Mutating a minibinder against a CopG family ribbon-helix-helix protein from Nitrososphaeraceae

Target sequence, possibly one domain of the protein: MKTATKRRKSATEGVTFRLPSDNLEQLCKEAETRQISVNTLVNQIVNEHLDWHLYAAQAKLYYVPKPFISRVLEKFTEQQLSELAEASAKKDFVDIGLLLRGEFTMSSFLSILENWSRISDIPYRAEEIENTQKIIIEHNMGSKYSYLFKEIYRLLLENSFETKAKFDITDNTIVLTFDQGARPLEKETEC

Starting binder sequence: MIIRFYFKVWFRSGKKKRIEIDIELEPDEIFLSADRAQDIAEKLYENDENVKDIFSIRAVKVEE

Modelled complex:
């Protein structure tokens, strides 16, 4: 951290905003539908903006219909997809880590994987039992999508982060399993 | 701004070596930084037939 860093985990401060009444009414209705407070909803929106949308355009991320991407991927062979996966793991996902989290590390990669899935409305679930992490991504975008992204994640985990991973894929789901190990008290970084 | 890339060079013998490459760029160029760093790393070893692969293991922004 280059400047004084303020942890926001347990601290809150109050501020008053004036919102157009129609916007406030819609926020209240949405909060009721989700069965959360308006304060909780607003914090979710702000967090989403600060953690993702603020940097997404700079990272060259944009919205594309999922069925269109699925159809594009179907035009490639698995060999072509493997070549794309290598290029992406060496370049695109490194830049994405830097742009969205300020660094490319295993921690930033896992954080982005979760946020990207949630922002994209892709069901994401993570389970940790002892030292084993299991991540389930139900993308519903076809076997070529599963193959491409399984290869990207494998290369990042195994070659960039030296973490062995087991993958089980279907036409619509990627399951990845890896050991994070017990964390030593002193060492998460090599810096 | 400066981005520091840490690479691991994998040799066919099984040996591994770590290298660092700093990329200076404008803020609106950051999406190109890994491509540039990878190209530089590959060029450093382009004539070494014993190199199997080169992967970035970490990248961070460096204070000036």
């Amino acid at each position: 951290m280059k400047t004084a860093t303020k942890r926001r985990k347990s601290a809150t401060e109050g501020v008053t905003f004036r919102l157009p009444s129609d916007n406030l009414e819609q926020l209240c209705k949405e909060a009721e539908t989700r069965q959360i407070s308006v304060n909780t909803l607003v914090n979710q929106i702000v967090n989403e903006h600060l953690d993702w949308h603020l940097y997404a355009a700079q990272a060259k991320l944009y919205y594309v219909p999922k069925p269109f991407i699925s159809r594009v991927l179907e035009k490639f062979t698995e060999q072509q997809l493997s070549e794309l996966a290598e290029a992406s793991a060496k370049k695109d996902f490194v830049d994405i880590g830097l742009l969205l989290r300020g660094e490319f590390t295993m921690s930033s990669f896992l954080s982005i994987l979760e946020n990207w899935s949630r922002i994209s409305d892709i069901p994401y679930r993570a389970e940790e039992i002892e030292n084993t992490q299991k991540i389930i991504i139900e993308h519903n975008m076809g076997s070529k999508y599963s193959y491409l992204f399984k290869e990207i994640y494998r290369l990042l985990l195994e070659n960039s982060f030296e973490t062995k991973a087991k993958f089980d894929i279907t036409d619509n789901t990627i399951v990845l399993t890896f050991d994070q190990g017990a964390r030593p008290l002193e060492k998460e970084t090599e810096c | 701004m400066i981005i520091r890339f840490y690479f691991k060079v994998w040799f066919r013998s099984g040996k591994k070596k770590r290298i660092e490459i700093d990329i200076e760029l404008e803020p609106d160029e950051i999406f190109l930084s890994a491509d540039r760093a990878q190209d530089i790393a590959e060029k450093l070893y382009e004539n070494d037939e014993n190199v199997k692969d080169i992967f970035s293991i970490r990248a961070v922004k460096v204070e000036e």

All structures and effects described here came from computational predictions assessed at the binding interface, and none was measured.

Mutant 1 changed Asp35 to Gln in the binder's helix. The aspartate had rested against target Lys91 and formed a salt bridge with it. My guess from the prediction was that the mutation left binding about unchanged. Gln35 still lay against Lys91 but had no charge to pair with it, so the aspartate's salt bridge seemed dispensable, or was offset by the longer side chain. The starting design remained the parent.

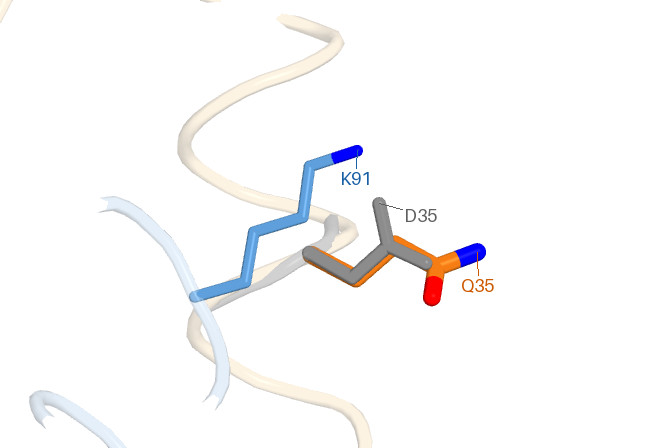
Binder Asp35 to Gln beside target Lys91, with the old side chain in gray, the new one in orange and the target in blue. Each close-up shows one of several predicted models, with close polar atoms joined by dashes; the description keeps to bonds found in a majority of the models.

Mutant 2 combined Leu32 to Gly, in the loop before the helix, with Val60 to Lys, in the third strand. The leucine had only grazed target Asp95, and the valine had grazed target Leu98, Gly102 and Glu103. The predicted effect on target engagement was an improvement over the parent. The backbone of Gly32 now hydrogen-bonded to Asp95, while binder Ser33 lost its bond to that residue and binder Phe31 gained contact with target Leu99. The new lysine made only glancing contacts, including one with target Glu190. Glycine may have let the loop settle more closely, though neither mutation was tried alone. This mutant became the parent.

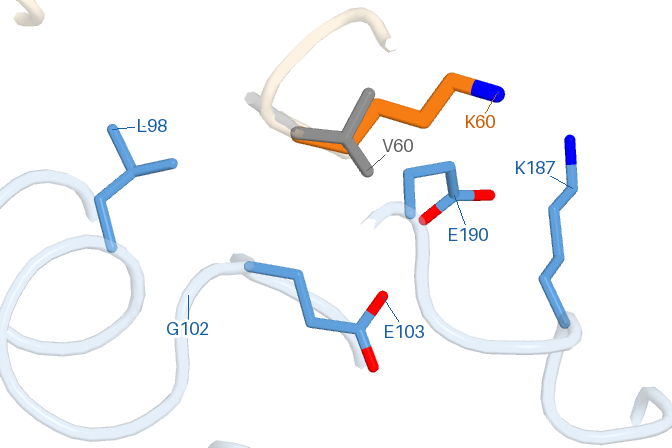
Binder Val60 to Lys, with target Leu98, Gly102, Glu103, Lys187 and Glu190.

Mutant 3 changed Ile30 to Met and Phe31 to Leu in the loop, and Ala59 to Leu in the third strand. Ile30 had touched target Leu99, and Phe31 had covered target Ala59, Lys60, Asp95 and Leu99. The binder's Ala59 had touched target Leu98 and shared a backbone hydrogen bond with target Phe104. With these mutations applied, binding was expected to stay roughly flat. Met30 added target Leu98, but Leu31 kept only target Lys60 and Leu99. Leu59 gained packing against target Glu103 and Phe104 while losing the backbone bond. Gains and losses plausibly cancelled, and the parent was kept.

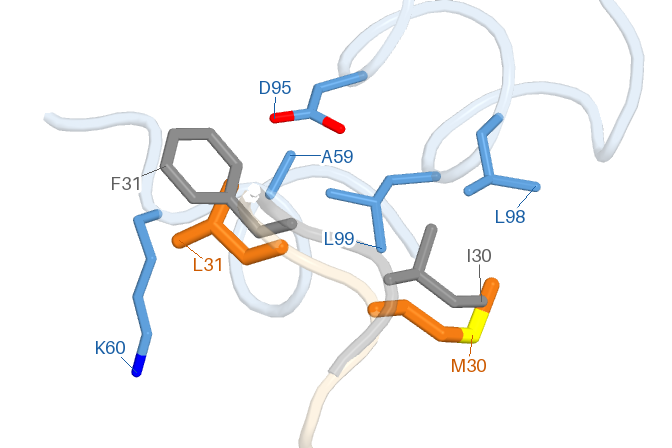
Binder Phe31 to Leu and Ile30 to Met, with target Ala59, Lys60, Asp95, Leu98 and Leu99.

Mutant 4 changed Asp35 to Glu, at the helix position that lay against target Lys91 and paired with its charge. Following this mutation, predicted binding was enhanced. Glu35 made the same kinds of contact, and binder Trp10 drew back from target Asn159, so the contacts alone did not explain the gain. Since the similarly long glutamine had made no difference earlier, extra reach and negative charge together may have suited the lysine. Glu35 was carried forward.

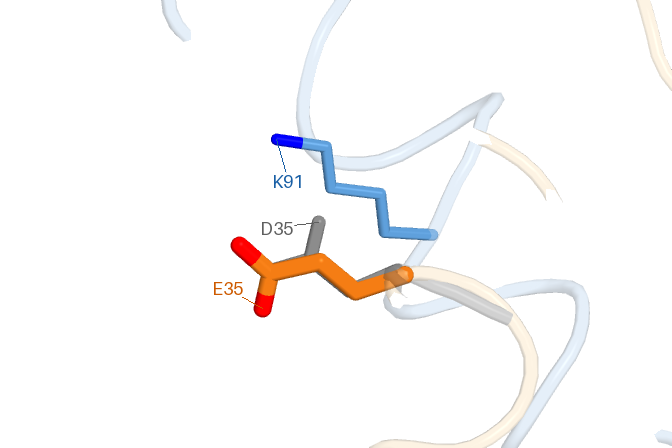
Binder Asp35 to Glu, with target Lys91.

Mutant 5 paired Ser33 to Lys, at the start of the helix, with Ile54 to Asp, in the third strand. In this parent the serine had lightly brushed target Asp95 and Leu98, and the isoleucine had brushed target Lys90. Computed affinity decreased sharply relative to the parent. The complex could not be placed reliably, leaving no new contacts to interpret. Serine often caps a helix and aspartate is a poor strand former, so either mutation might have disturbed the binder's own structure. Both were dropped.

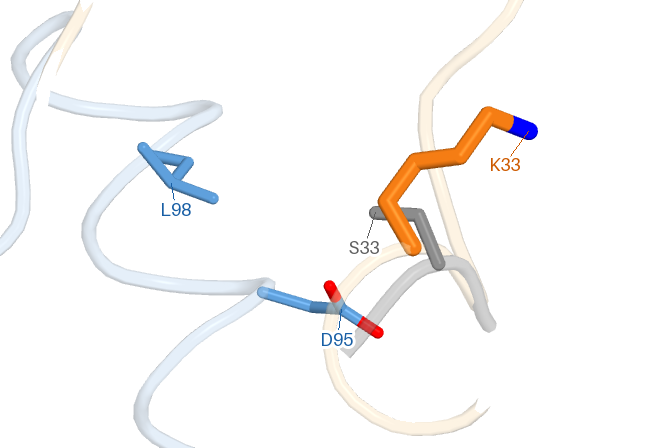
Binder Ser33 to Lys, with target Asp95 and Leu98.

Mutant 6 changed Trp10 to Phe in the first strand and Phe31 to Trp in the loop. Trp10 had been in marginal contact with target Asn159, while Phe31 had lain across target Ala59, Lys60, Asp95 and Leu99. The prediction put this binder as likely tighter than the parent. Trp31 kept those neighbours and extended to target Asp92 and Ile96. Phe10 settled against Asn159, although binder Phe55 lost contact with target Ser160. The broader ring at position 31 probably covered the patch more fully, but its share could not be separated from that of Phe10. Both entered the parent.

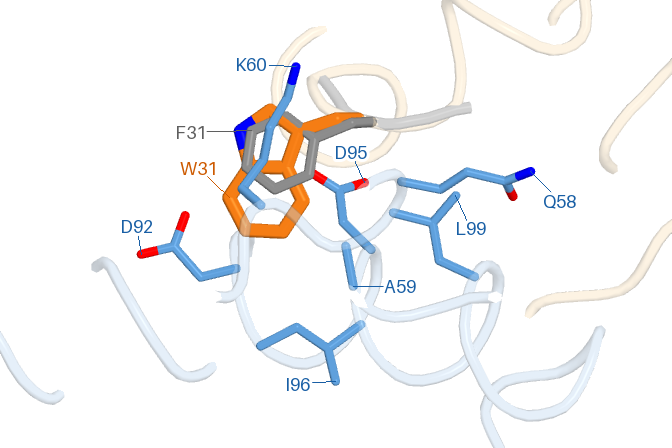
Binder Phe31 to Trp, with target Gln58, Ala59, Lys60, Asp92, Asp95, Ile96 and Leu99.

Mutant 7 carried Phe55 to Trp and Lys61 to Ile in the third strand, and Glu64 to Gln at the chain's end. Phe55 had sat against target Lys90, Leu155 and Asn159. Lys61 had skimmed target Leu98 and Gly102, and Glu64 had made no lasting contact. My reading of the prediction was that these mutations strengthened binding. Trp55 added target Glu86 and Ala89 to its predecessor's contacts, Ile61 rested on Gly102, and Gln64 stayed clear of the target. Binder Gln38 lost its contact with Lys90. More nonpolar surface buried at both ends of the strand was a plausible reason, with no single mutation isolated. All three were carried forward.

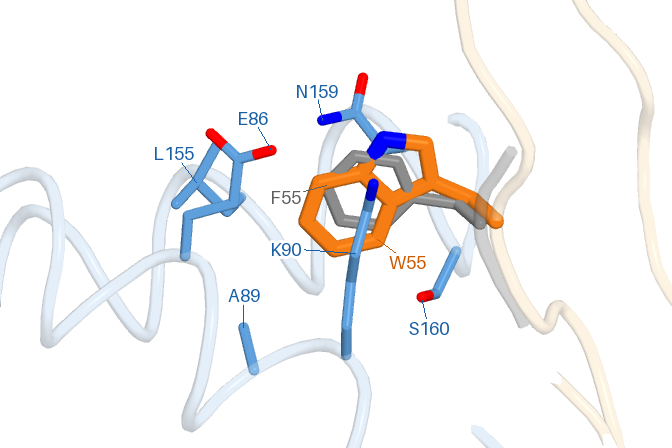
Binder Phe55 to Trp, with target Glu86, Ala89, Lys90, Leu155, Asn159 and Ser160.

Mutant 8 changed Arg58 to Val in the third strand, where the arginine had only skirted target Phe104 and Thr105. The modelled effect left target engagement comparable to the parent's. Valine skirted the same residues, and binder Lys8 gained packing against target Glu162. This side chain apparently contributed little to the interface, and Arg58 was retained.

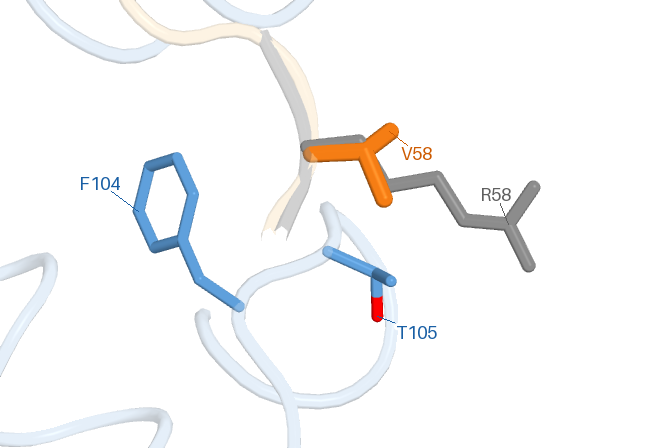
Binder Arg58 to Val, with target Phe104 and Thr105.

Mutant 9 changed Ser56 to Ile and Glu63 to Lys, both in the third strand. Ser56 had hydrogen-bonded through its backbone to target Ser160, and Glu63 had no persistent target contact. With both in place, binding was predicted to hold about level. Ile56 preserved the backbone bond and added contact with target Val94 and Phe104, while Lys63 remained off the interface. The contacts did not show why the extra hydrophobic packing brought no gain. The parent stayed as it was.

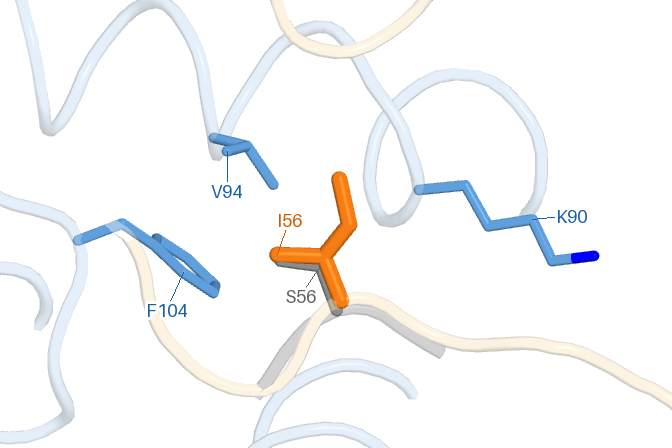
Binder Ser56 to Ile, with target Lys90, Val94 and Phe104.

Mutant 10 combined Trp31 to Lys in the loop with Ser33 to His in the helix. The tryptophan had spanned target Ala59, Lys60, Asp92, Asp95, Ile96 and Leu99, and the serine had hydrogen-bonded to Asp95 in this parent. After these mutations, predicted binding was greatly reduced. His33 bonded to Asp95 through its backbone, but Lys31 found no stable contact. Binder Ile30 left target Leu99, Gly32 lost its bond to Asp95, and Phe5 left target Leu98. A flexible, charged side chain probably could not replace the ring that anchored the loop, although His33 may have contributed to the loss. Neither was kept.

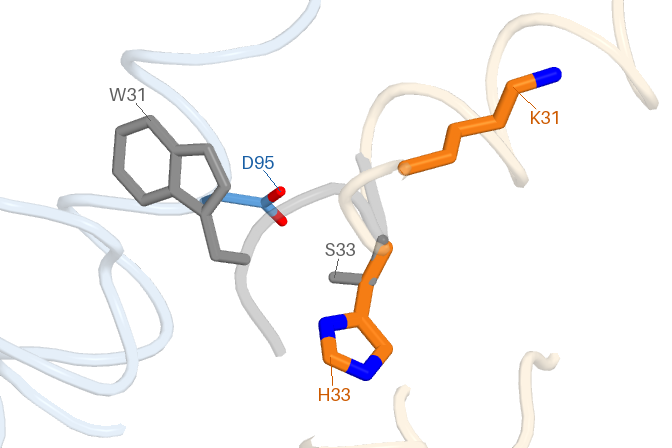
Binder Trp31 to Lys and Ser33 to His near target Asp95, with the old binder laid onto the new pose.

Mutant 11 changed Glu35 to Val and Glu42 to Gly in the helix, and Trp55 to Lys in the third strand. Glu35 had paired with target Lys91, Glu42 had grazed target Lys90, and Trp55 had covered target Glu86, Ala89, Lys90, Leu155 and Asn159. With the parent as reference, predicted affinity fell steeply. Val35 touched Lys91 without a salt bridge, Gly42 made no steady contact, and Lys55 reached only Asn159. Binder Asp53 also lost its salt bridge to Lys90. Losing the ring, adding positive charge near target lysines and putting glycine in a helix could each have cost something. The mutant was discarded.

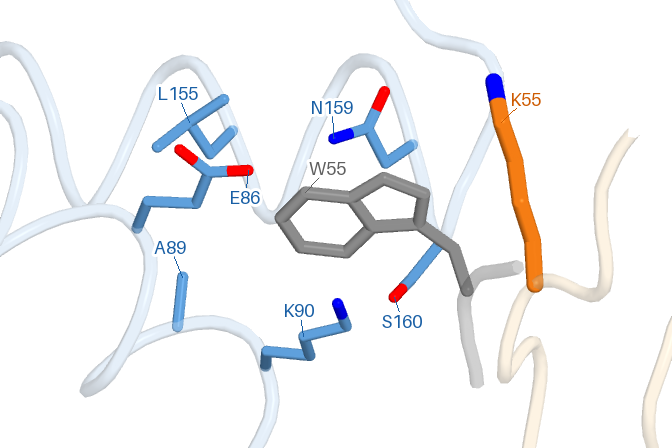
Binder Trp55 to Lys, with target Glu86, Ala89, Lys90, Leu155, Asn159 and Ser160.

Mutant 12 carried Phe10 to Tyr in the first strand, with Ser56 to Lys and Ile57 to Leu in the third. Phe10 had been just within reach of target Asn159, Ser56 had made its backbone bond to target Ser160, and Ile57 had leaned on Ser160. The model suggested a binder likely looser than the parent. Tyr10 remained marginal. Lys56 kept the bond, touched target Val94 and hydrogen-bonded to the backbone of target Lys90, while Leu57 added target Glu162. Binder Trp55 lost contact with target Glu86. The mostly added contacts did not account for the decline, though partly burying a lysine may have been costly. The parent was retained.

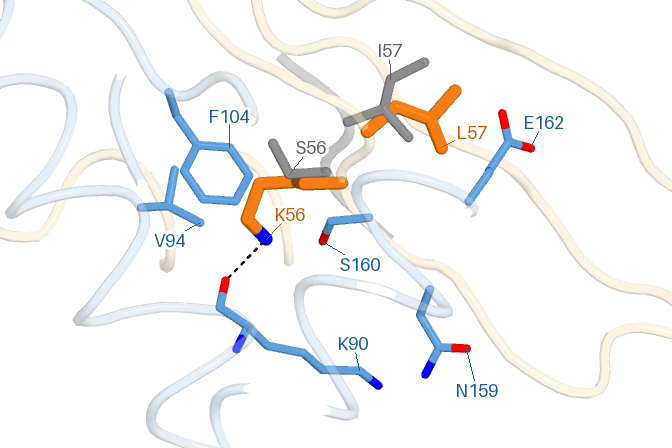
Binder Ile57 to Leu and Ser56 to Lys, with target Lys90, Val94, Phe104, Asn159, Ser160 and Glu162.

Mutant 13 changed the binder's Trp55 to His and Lys60 to Ser, both in the third strand. The tryptophan had occupied the patch of target Glu86, Ala89, Lys90, Leu155 and Asn159, whereas the lysine had only brushed target Leu98, Gly102 and Glu103. My expectation from the model was that the pair weakened binding considerably. His55 held on to Lys90 and Asn159 alone, and Ser60 brushed the same residues as before. The smaller, more polar ring seemed the likelier cause, since it no longer covered Ala89 and Leu155, but losing the lysine may also have mattered. Both mutations were dropped.

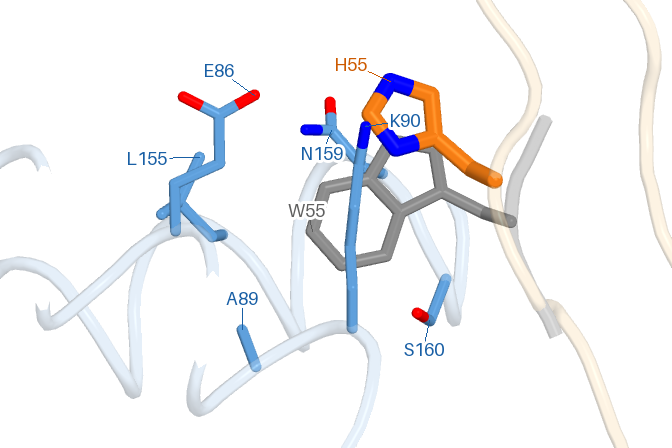
Binder Trp55 to His, with target Glu86, Ala89, Lys90, Leu155, Asn159 and Ser160.

Mutant 14 changed Ala34 to Tyr in the helix. The alanine had nestled against target Lys91 and Val94, with its backbone hydrogen-bonded to target Asp95. The computed effect was much poorer target engagement than the parent's. Tyr34 kept those contacts, and also touched target Lys90 and hydrogen-bonded to its backbone. Around it, however, binder Trp31 lost target Asp92, Ser33 lost its bond to Asp95, and Glu35 no longer lay against Lys91. The ring was probably too bulky for this close approach and displaced its neighbours. Ala34 stayed.

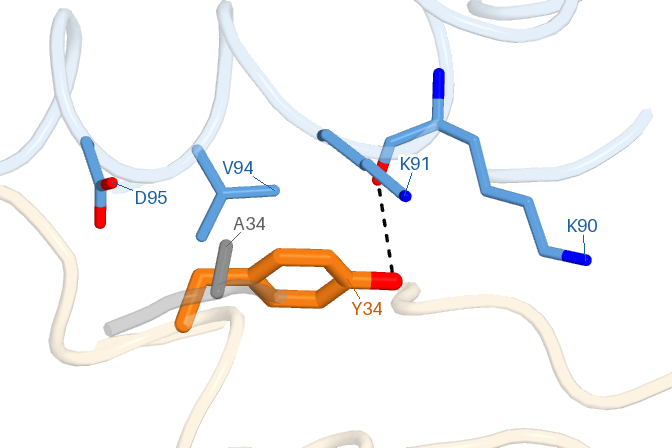
Binder Ala34 to Tyr, with target Lys90, Lys91, Val94 and Asp95.

Mutant 15 changed the binder's Ala59 to Glu and Ile61 to Val in the third strand. The alanine had touched target Leu98 and paired backbone to backbone with target Phe104, and the isoleucine had rested on target Gly102. If both mutations were applied, binding was predicted to go down a long way. Glu59 lay against target Leu98, Glu103 and Phe104 and hydrogen-bonded to the Phe104 backbone, but the original backbone pairing was gone. Val61 had no steady contact. Leucine had also broken that pairing in a mutant that held level, so a charge beside hydrophobic residues and Glu103, or the lost Gly102 contact, seemed the better explanation. The parent was unchanged.

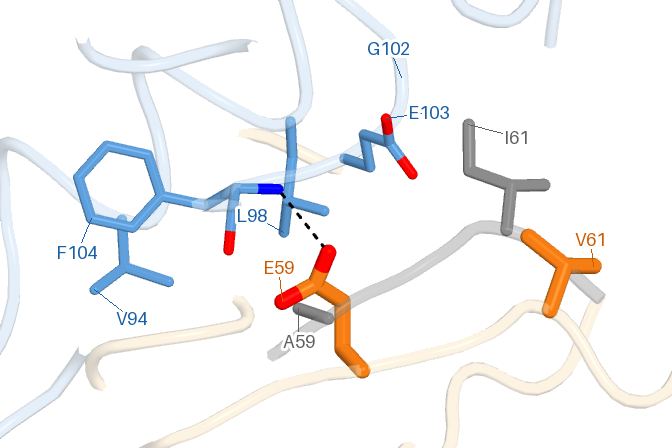
Binder Ala59 to Glu and Ile61 to Val, with target Val94, Leu98, Gly102, Glu103 and Phe104.

Mutant 16 combined Glu35 to Arg in the helix with Ala59 to Gly in the binder's third strand. The glutamate had formed a salt bridge with target Lys91, and the alanine had contacted target Leu98 and the backbone of target Phe104. Following these mutations, modelled binding was strongly reduced. Arg35 formed a salt bridge with target Asp92 instead, while still lying against the like-charged Lys91. Gly59 kept the backbone bond but lost Leu98. Charge repulsion, the missing methyl group and a more flexible strand were all possible causes. Neither mutation was carried forward.

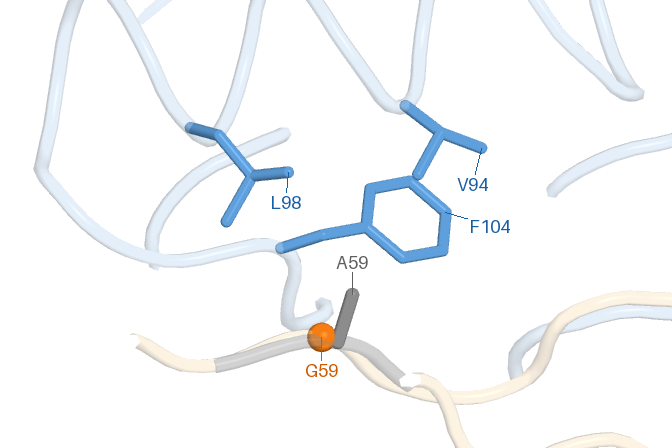
Binder Ala59 to Gly, with target Val94, Leu98 and Phe104.

Mutant 17 changed Glu35 to Trp in the helix and Trp55 to Thr in the third strand. Glu35 had paired with target Lys91, and Trp55 had stretched from target Glu86, Ala89 and Lys90 to Leu155 and Asn159. Predicted affinity dropped far below the parent's. Trp35 touched Lys91 without a salt bridge, Thr55 reached only target Asn159 and Ser160, and binder Trp31 lost target Ala59. As with lysine and histidine, replacing Trp55 left much of its patch uncovered, which probably contributed, though each replacement came with other mutations. The parent was kept.

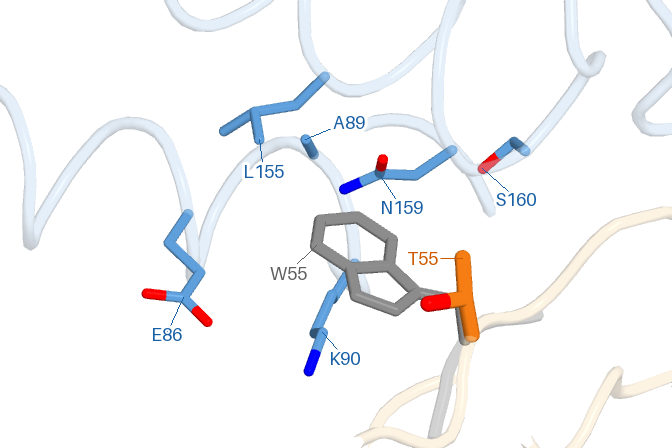
Binder Trp55 to Thr, with target Glu86, Ala89, Lys90, Leu155, Asn159 and Ser160.

The best design overall was mutant 7, predicted to bind far better than the start and with a confidently modelled interface. It carried Trp10 to Phe, Phe31 to Trp, Leu32 to Gly, Asp35 to Glu, Phe55 to Trp, Val60 to Lys, Lys61 to Ile and Glu64 to Gln.

Final binder sequence: MIIRFYFKVFFRSGKKKRIEIDIELEPDEIWGSAERAQDIAEKLYENDENVKDIWSIRAKIVEQ

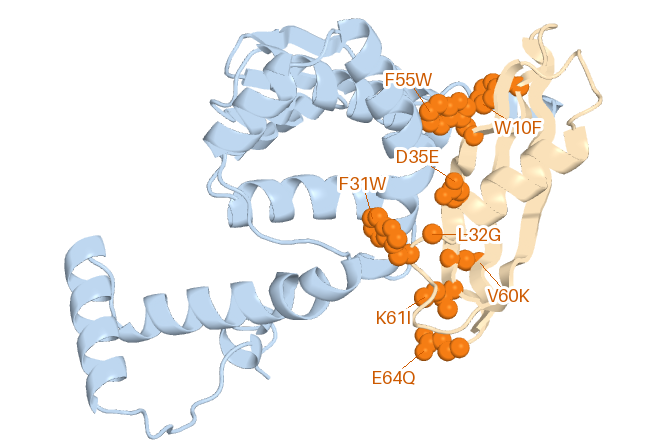
The final complex, with the target in pale blue, the binder in pale orange and the side chains that differ from the start as orange spheres.

The predictions favored large aromatic side chains at two binder positions, with tryptophan at 31 spanning target Ala59, Lys60, Asp92, Asp95, Ile96 and Leu99, and tryptophan at 55 covering target Glu86, Ala89, Lys90, Leu155 and Asn159. Between them, they favored a small residue at binder position 34 and glutamate at 35, facing target Lys91, with Gly32, Ser33 and Ala34 hydrogen-bonding to target Asp95. Binder Ile3, Phe5, Ile30 and Ala59 gave nonpolar cover to the target's Val94, Leu98 and Leu99, and Ile61 rested on target Gly102. The third strand was held by backbone bonds from binder Ser56 to target Ser160 and from binder Ala59 to target Phe104, while binder Lys8 and Asp53 paired with target Glu162 and Lys90. Binder positions 58 and 63 appeared tolerant.

The clearest thing the predictions disfavored was bulk at binder position 34. On the evidence of combined mutations, they also argued against lysine at 31, smaller or charged residues at 55, arginine at 35, glutamate or glycine at 59, and Lys33 together with Asp54. Added contacts did not reliably improve predicted binding, particularly when they came at the expense of existing ones nearby.